The target is a recombinase from Microbacteriaceae, possibly a single domain of the full protein. Its binding site is a largely nonpolar surface formed by several helices and their adjoining loops.

Target sequence: MRPAALATYARPETKPHPSAHAALNRPAAQAAQPTLAPAPAGLAQSSPTAIGVAVWRPGRARPHDARVLADSAEREAWLRARVGGITATDAAKLATPNSVRQVVRDKLDPSGFSGNAFTEHGRQREPHIASWVLERHGIPACGLLYHAQRSLRHLATPDGLYADDERLLLAEIKTTGKPWKRIPRSYLRQVWWQQYVLGAERTLFVWEQHADFIVTEPEPRCVWIERDETEIERLVTLADLALAELDRCAVEF

Starting binder sequence: SEEEDEEELRRKRALFEAAMGMILGHLAAEGQITPDQAARLLQAHLERFEREFRAYLRRRRAQ

The binder is a 63-residue minibinder with two helices. Its first helix meets target L79, R80, V83, G84 and F113, and its second meets target P110, S111 and F253. Both approach the target stretch from L246 to V251. All structures and binding outcomes here come from computation, not experiment. Each mutant is compared with its parent, the best design up to that point.

## Mutant 1: L24M+L27F+L41M

L24M+L27F+L41M pushes predicted binding sharply downward. In the parent, binder L24, L27 and L41 rest against target A250, D247 and V251, respectively. The mutant cannot be placed reliably on the target. Reshaping three leucines together may spoil the fit, but no single change can be blamed.

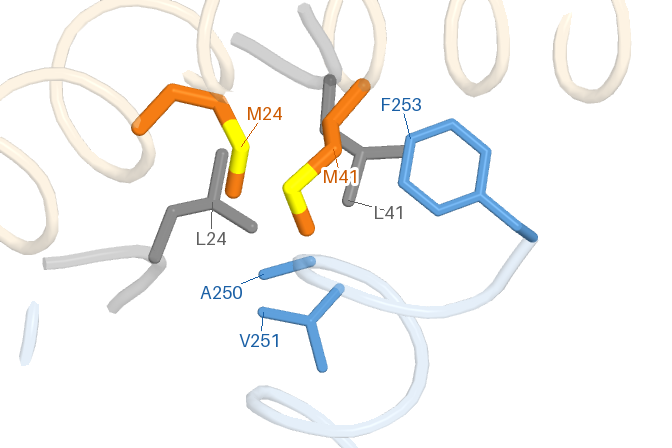
L41M and L24M near target A250, V251 and F253, with old side chains gray, new ones orange and target residues blue. Dashes in these pictures mark polar contacts in a single prediction; a bond that most other predictions lack is treated as absent in the text.

## Mutant 2: I23M

If I23M were made, binding would probably be compromised. Binder I23 spans target L246, D247 and A250, whereas methionine keeps only L246. The compact, branched isoleucine appears to cover this patch better than a flexible, unbranched chain.

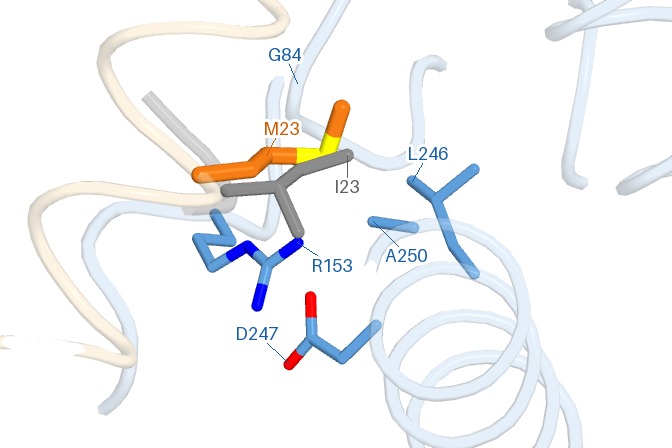
I23M with target L246, D247 and A250.

## Mutant 3: A44L

With A44L, predicted affinity is neither gained nor lost. Alanine and leucine on the binder's second helix both touch target F253. The larger side chain finds no new partner, and the parent is retained.

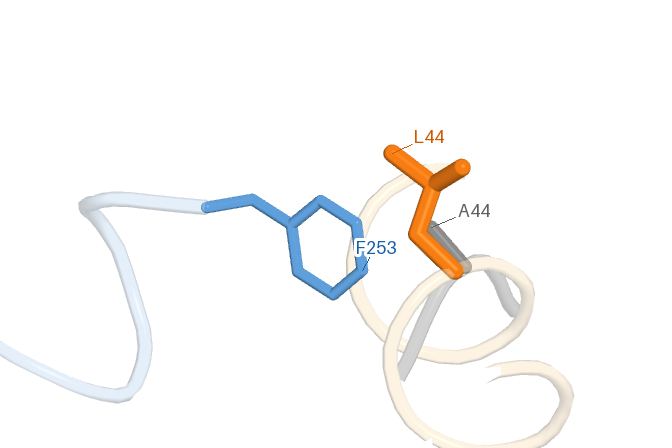
A44L beside target F253.

## Mutant 4: M22F+A39E

Against the parent, M22F+A39E wins on predicted affinity. Binder M22 touches target G84, while phenylalanine also reaches target R153 as the binder shifts position. A flat ring suits both the exposed backbone of a glycine and the face of an arginine. Binder position 39 has no persistent contact either way, so F22 is the likelier contributor, although this mutant does not isolate it. Both changes are carried forward.

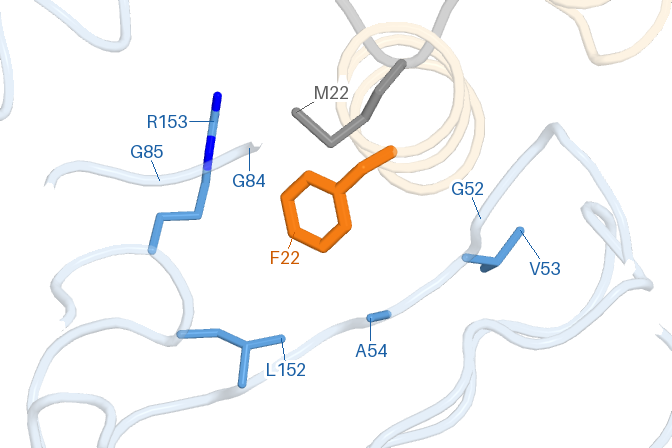
M22F with target G84, R153 and their neighbors.

## Mutant 5: L15F+A38K

L15F+A38K drives predicted binding steeply down. Binder L15 sits against target L79, R80 and V83. Phenylalanine keeps V83 but trades the others for target P110 and F113, and the binder moves. Binder F22 loses target R153, and binder F49 and F53 lose target P110.

New contacts, including a hydrogen bond from binder K12 to the target P110 backbone, do not compensate. Binder position 38 has no lasting contact before or after, which suggests that the bulky ring causes the displacement.

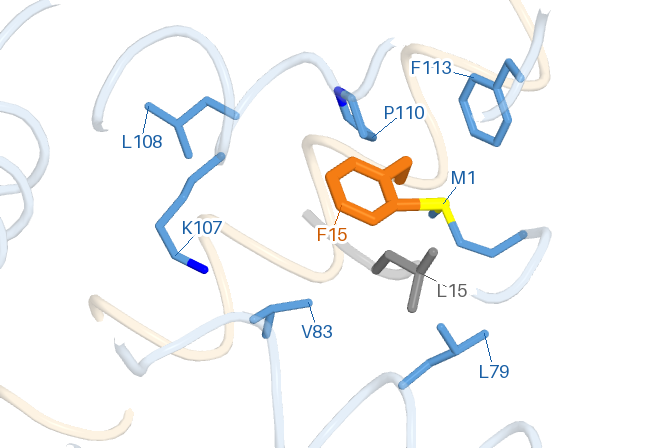
L15F among target L79, V83, P110 and F113.

## Mutant 6: H45I

If H45I were made, binding would probably be severely compromised. Binder H45 hydrogen-bonds to the backbone of target A250 and lies against A250 and F253. With isoleucine, no dependable bound arrangement emerges. Its side chain offers neither a hydrogen-bonding group nor a flat ring, and either loss could matter.

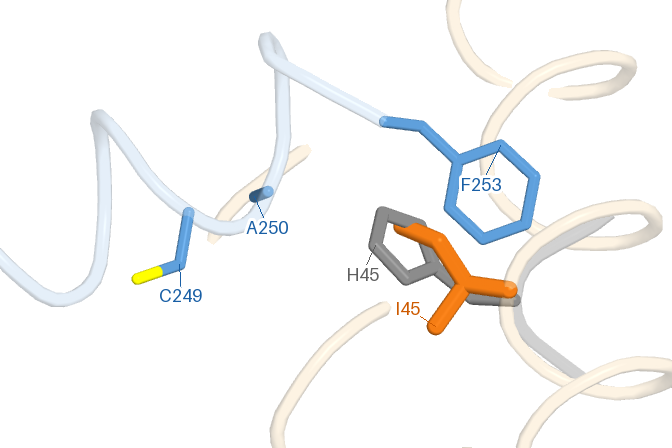
H45I laid onto the parent's pose, with target C249, A250 and F253.

## Mutant 7: L15A+G21V+A44Y

As a result of L15A+G21V+A44Y, much predicted affinity is lost. In the parent, binder L15 engages target L79, R80 and V83, binder G21 grazes target I51, and binder A44 touches target F253. The mutant's placement is too uncertain to assign contacts. Alanine probably leaves a gap where L15 sits, though the other changes may contribute.

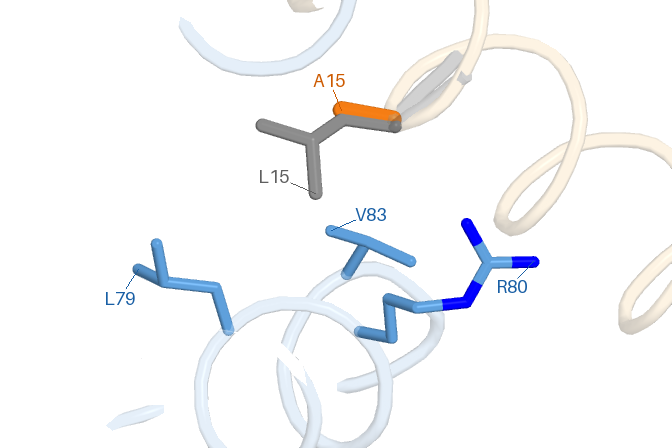
L15A laid onto the parent's pose, with target L79, R80 and V83.

## Mutant 8: F22I

Against the parent, F22I loses heavily on predicted affinity. Isoleucine at this binder position keeps target G84 but no longer reaches R153. The binder shifts, and its L15 parts from target L79 and V83. Hydrophobicity alone is evidently insufficient: a shorter side chain branched near the backbone seems unable to seat the helix as the ring does.

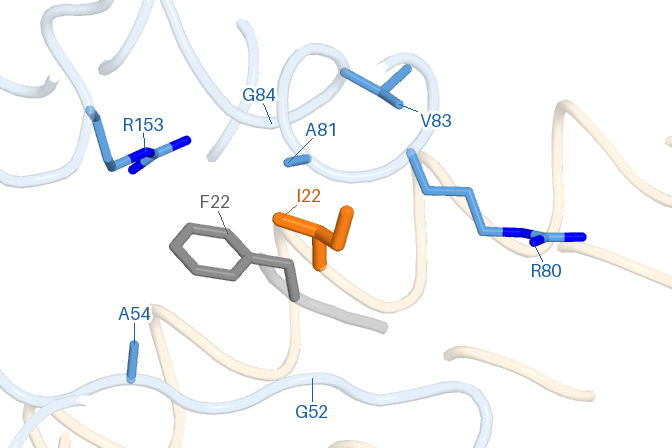
F22I with target R80, V83, G84 and R153.

## Mutant 9: R11A+I33V+A44L

R11A+I33V+A44L leaves predicted binding essentially where it was. Binder position 11 has no regular partner with either residue. Shortening I33 in the binder's loop reduces its contact with target V251 to a graze, while binder L44 again meets target F253. These positions seem tolerant, although small effects could cancel. The parent stays.

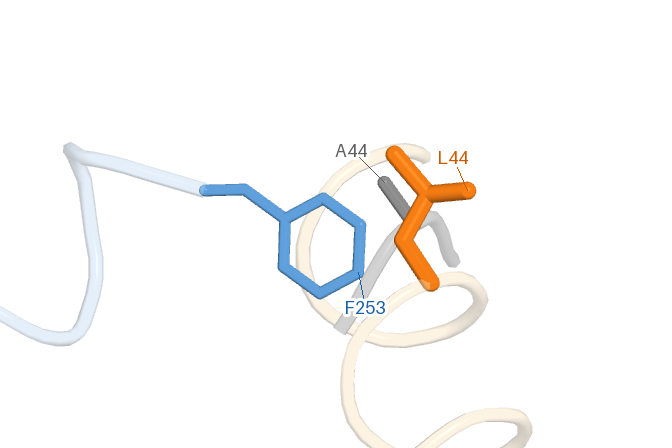
A44L next to target F253.

## Mutant 10: A19M

If A19M were made, binding would probably be greatly improved. Binder A19 touches only target V83, whereas methionine extends to target K107 as well. Farther along the helix, binder I23 gains target L246, and binder H26 forms hydrogen bonds to target R153 and D247. The long, flexible side chain plausibly fills space that alanine leaves empty and settles the whole helix. A19M is carried forward.

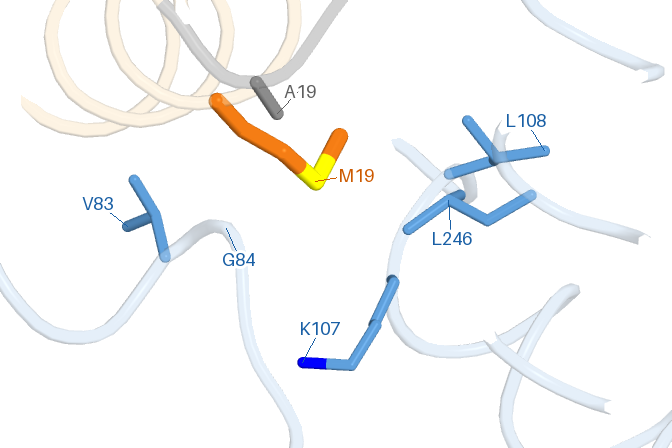
A19M with target V83, K107, L108 and L246.

## Mutant 11: R11P+K12A+A44L

As a result of R11P+K12A+A44L, predicted affinity is gained. Binder position 11 still has no persistent contact, and position 44 still meets target F253. K12A removes a hydrogen bond to the target G112 backbone but keeps contact with target F113. Binder F16 and M19 now also touch that ring, M19 leaves target K107, and binder A18 gains target R80.

Trimming the lysine may let nonpolar side chains close around target F113. A44L alone made little difference earlier, but the contributions here are not separated. All three changes enter the parent.

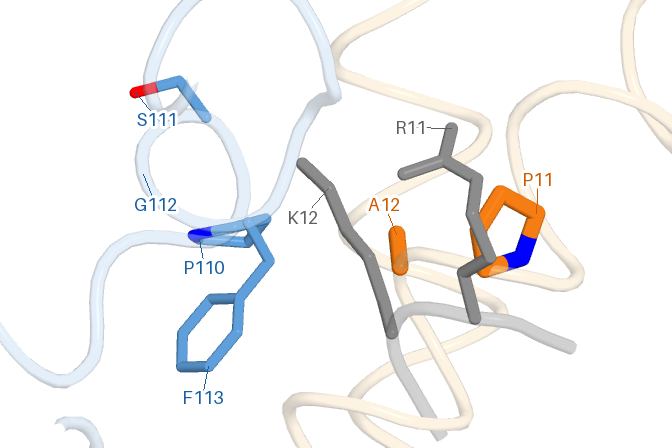
K12A and R11P near target P110, S111, G112 and F113.

## Mutant 12: F22Q+L44A+Y56F

Against the parent, F22Q+L44A+Y56F loses by a wide margin on predicted affinity. In the parent, binder F22 contacts target G84 and R153, binder L44 meets target F253, and binder Y56 meets target S111. The mutant has no trustworthy docked structure. Alanine at binder position 44 was tolerated before, and F22I was damaging, so removal of the F22 ring is the leading suspect. Loss of the tyrosine hydroxyl may also count.

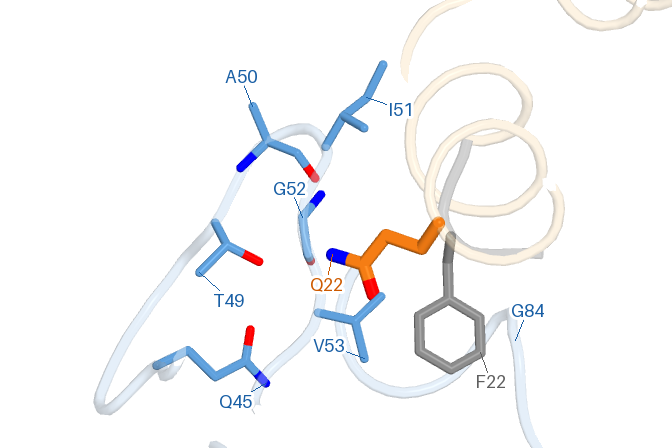
F22Q laid onto the parent's pose, with target I51, G52, V53 and G84.

## Mutant 13: G21W

G21W moves predicted binding neither up nor down to any real extent. Binder G21 only skims target I51, while tryptophan makes full contact. There is apparently room for a large ring at this edge, but the added contact brings no clear benefit, and the change is not kept.

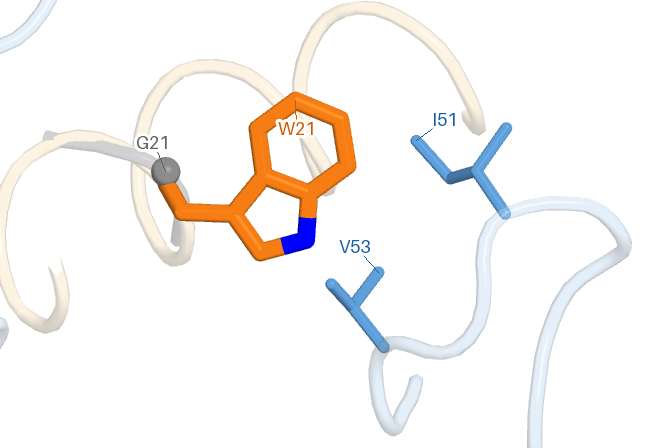
G21W with target I51 and V53.

## Mutant 14: L24Y+E52Q

If L24Y+E52Q were made, binding would probably be almost untouched. Tyrosine preserves binder L24's contact with target A250 and adds a hydrogen bond to its backbone. Binder H45 gains a bond to the target E252 backbone. Meanwhile, binder I33 loses target V251, and E52Q loosens the contact with target P110. The gains and losses may offset each other, and the parent is unchanged.

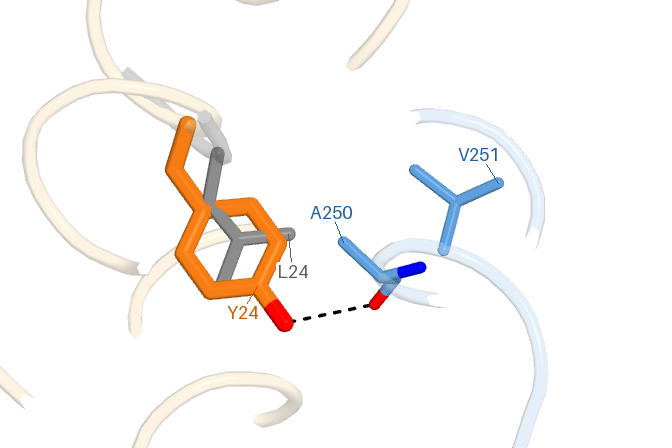
L24Y with target A250 and V251.

## Mutant 15: L41P+E52Q

As a result of L41P+E52Q, predicted affinity falls sharply. Proline retains binder L41's contact with target V251, and binder Q52 again only brushes target P110, but the binder is displaced. E52Q was tolerated in the previous mutant, which points to L41P. Proline lacks a backbone NH and probably distorts the second helix.

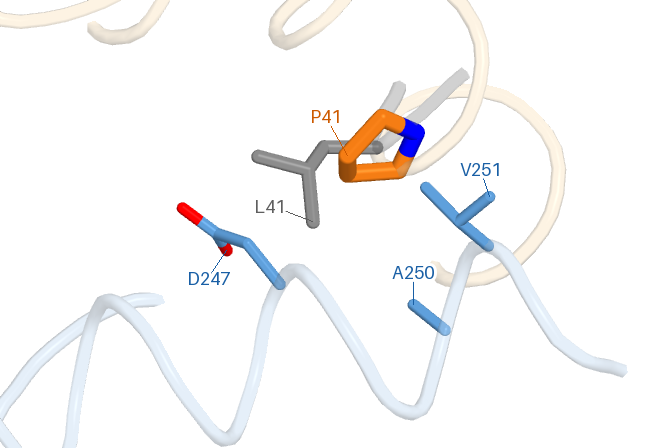
L41P with target D247, A250 and V251, the parent binder laid onto the new pose.

## Mutant 16: H45Y+Y56K

Against the parent, H45Y+Y56K loses on predicted affinity. Tyrosine keeps binder H45's contacts with target A250 and F253, including the backbone hydrogen bond, and adds a bond to the target C249 backbone. Y56K replaces ring contact with target S111 by a hydrogen bond, and the binder shifts. The extra bonds do not explain the decline. Either the longer ring at binder position 45 or the lost ring at 56 could be responsible.

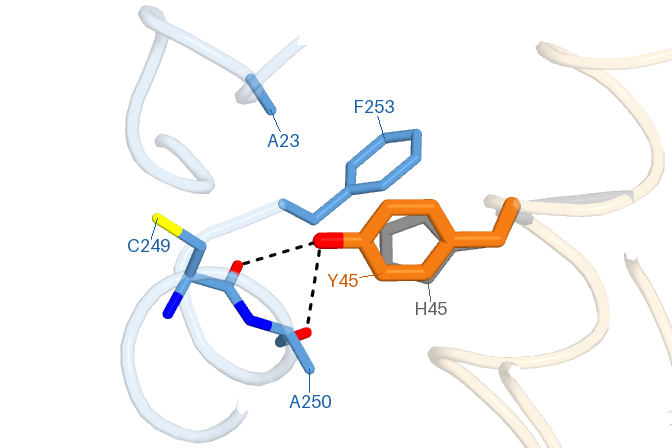
H45Y with target C249, A250 and F253, the parent binder laid onto the new pose.

## Final design and target preferences

The best design is mutant 11, which carries R11P+K12A+A19M+M22F+A39E+A44L relative to the start. Its predicted binding is far stronger than that of the starting binder, and its interface is modelled with confidence.

Final binder sequence: SEEEDEEELRPARALFEAMMGFILGHLAAEGQITPDQAERLLQLHLERFEREFRAYLRRRRAQ

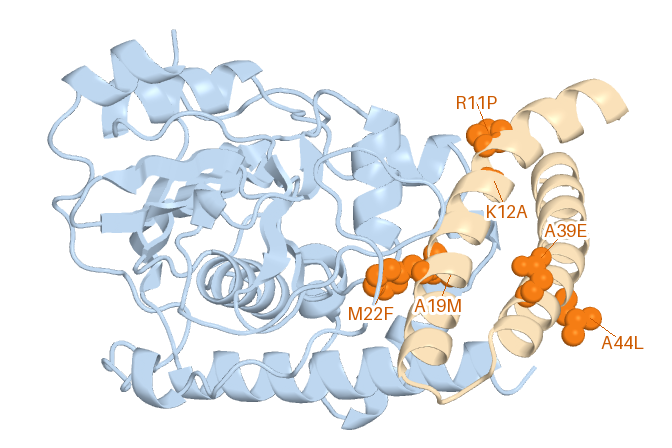
The final complex, with the target pale blue, the binder pale orange and side chains that differ from the start as orange spheres.

On the binder's first helix, the predictions favor closely fitted nonpolar side chains. These are leucine at 15 against target L79, R80 and F113, methionine at 19 against target V83 and F113, phenylalanine at 22 against target G84 and R153, and isoleucine at 23 against target L246 and D247. Single changes support the last three choices, while the case for L15 rests on combined mutants. Binder A12 and F16 complete the cluster around target F113, and binder H26 hydrogen-bonds to target D247.

On the second helix, the predictions favor histidine at 45, which bonds to the target A250 backbone and lies against F253, and leucine at 41 beside target V251. Binder F49, F53 and Y56 supply rings over target P110 and S111, though none is tested alone. Binder positions 21 and 44 accept larger side chains, tryptophan and leucine respectively, with little predicted reward.

The predictions disfavor isoleucine at binder positions 22 and 45 and methionine at 23. Less directly, they argue against enlarging or truncating binder L15, glutamine at 22 and proline at 41. Extra hydrogen bonds do not guarantee a gain, and this target appears to prefer side chains that fill its nonpolar surface while keeping both helices seated.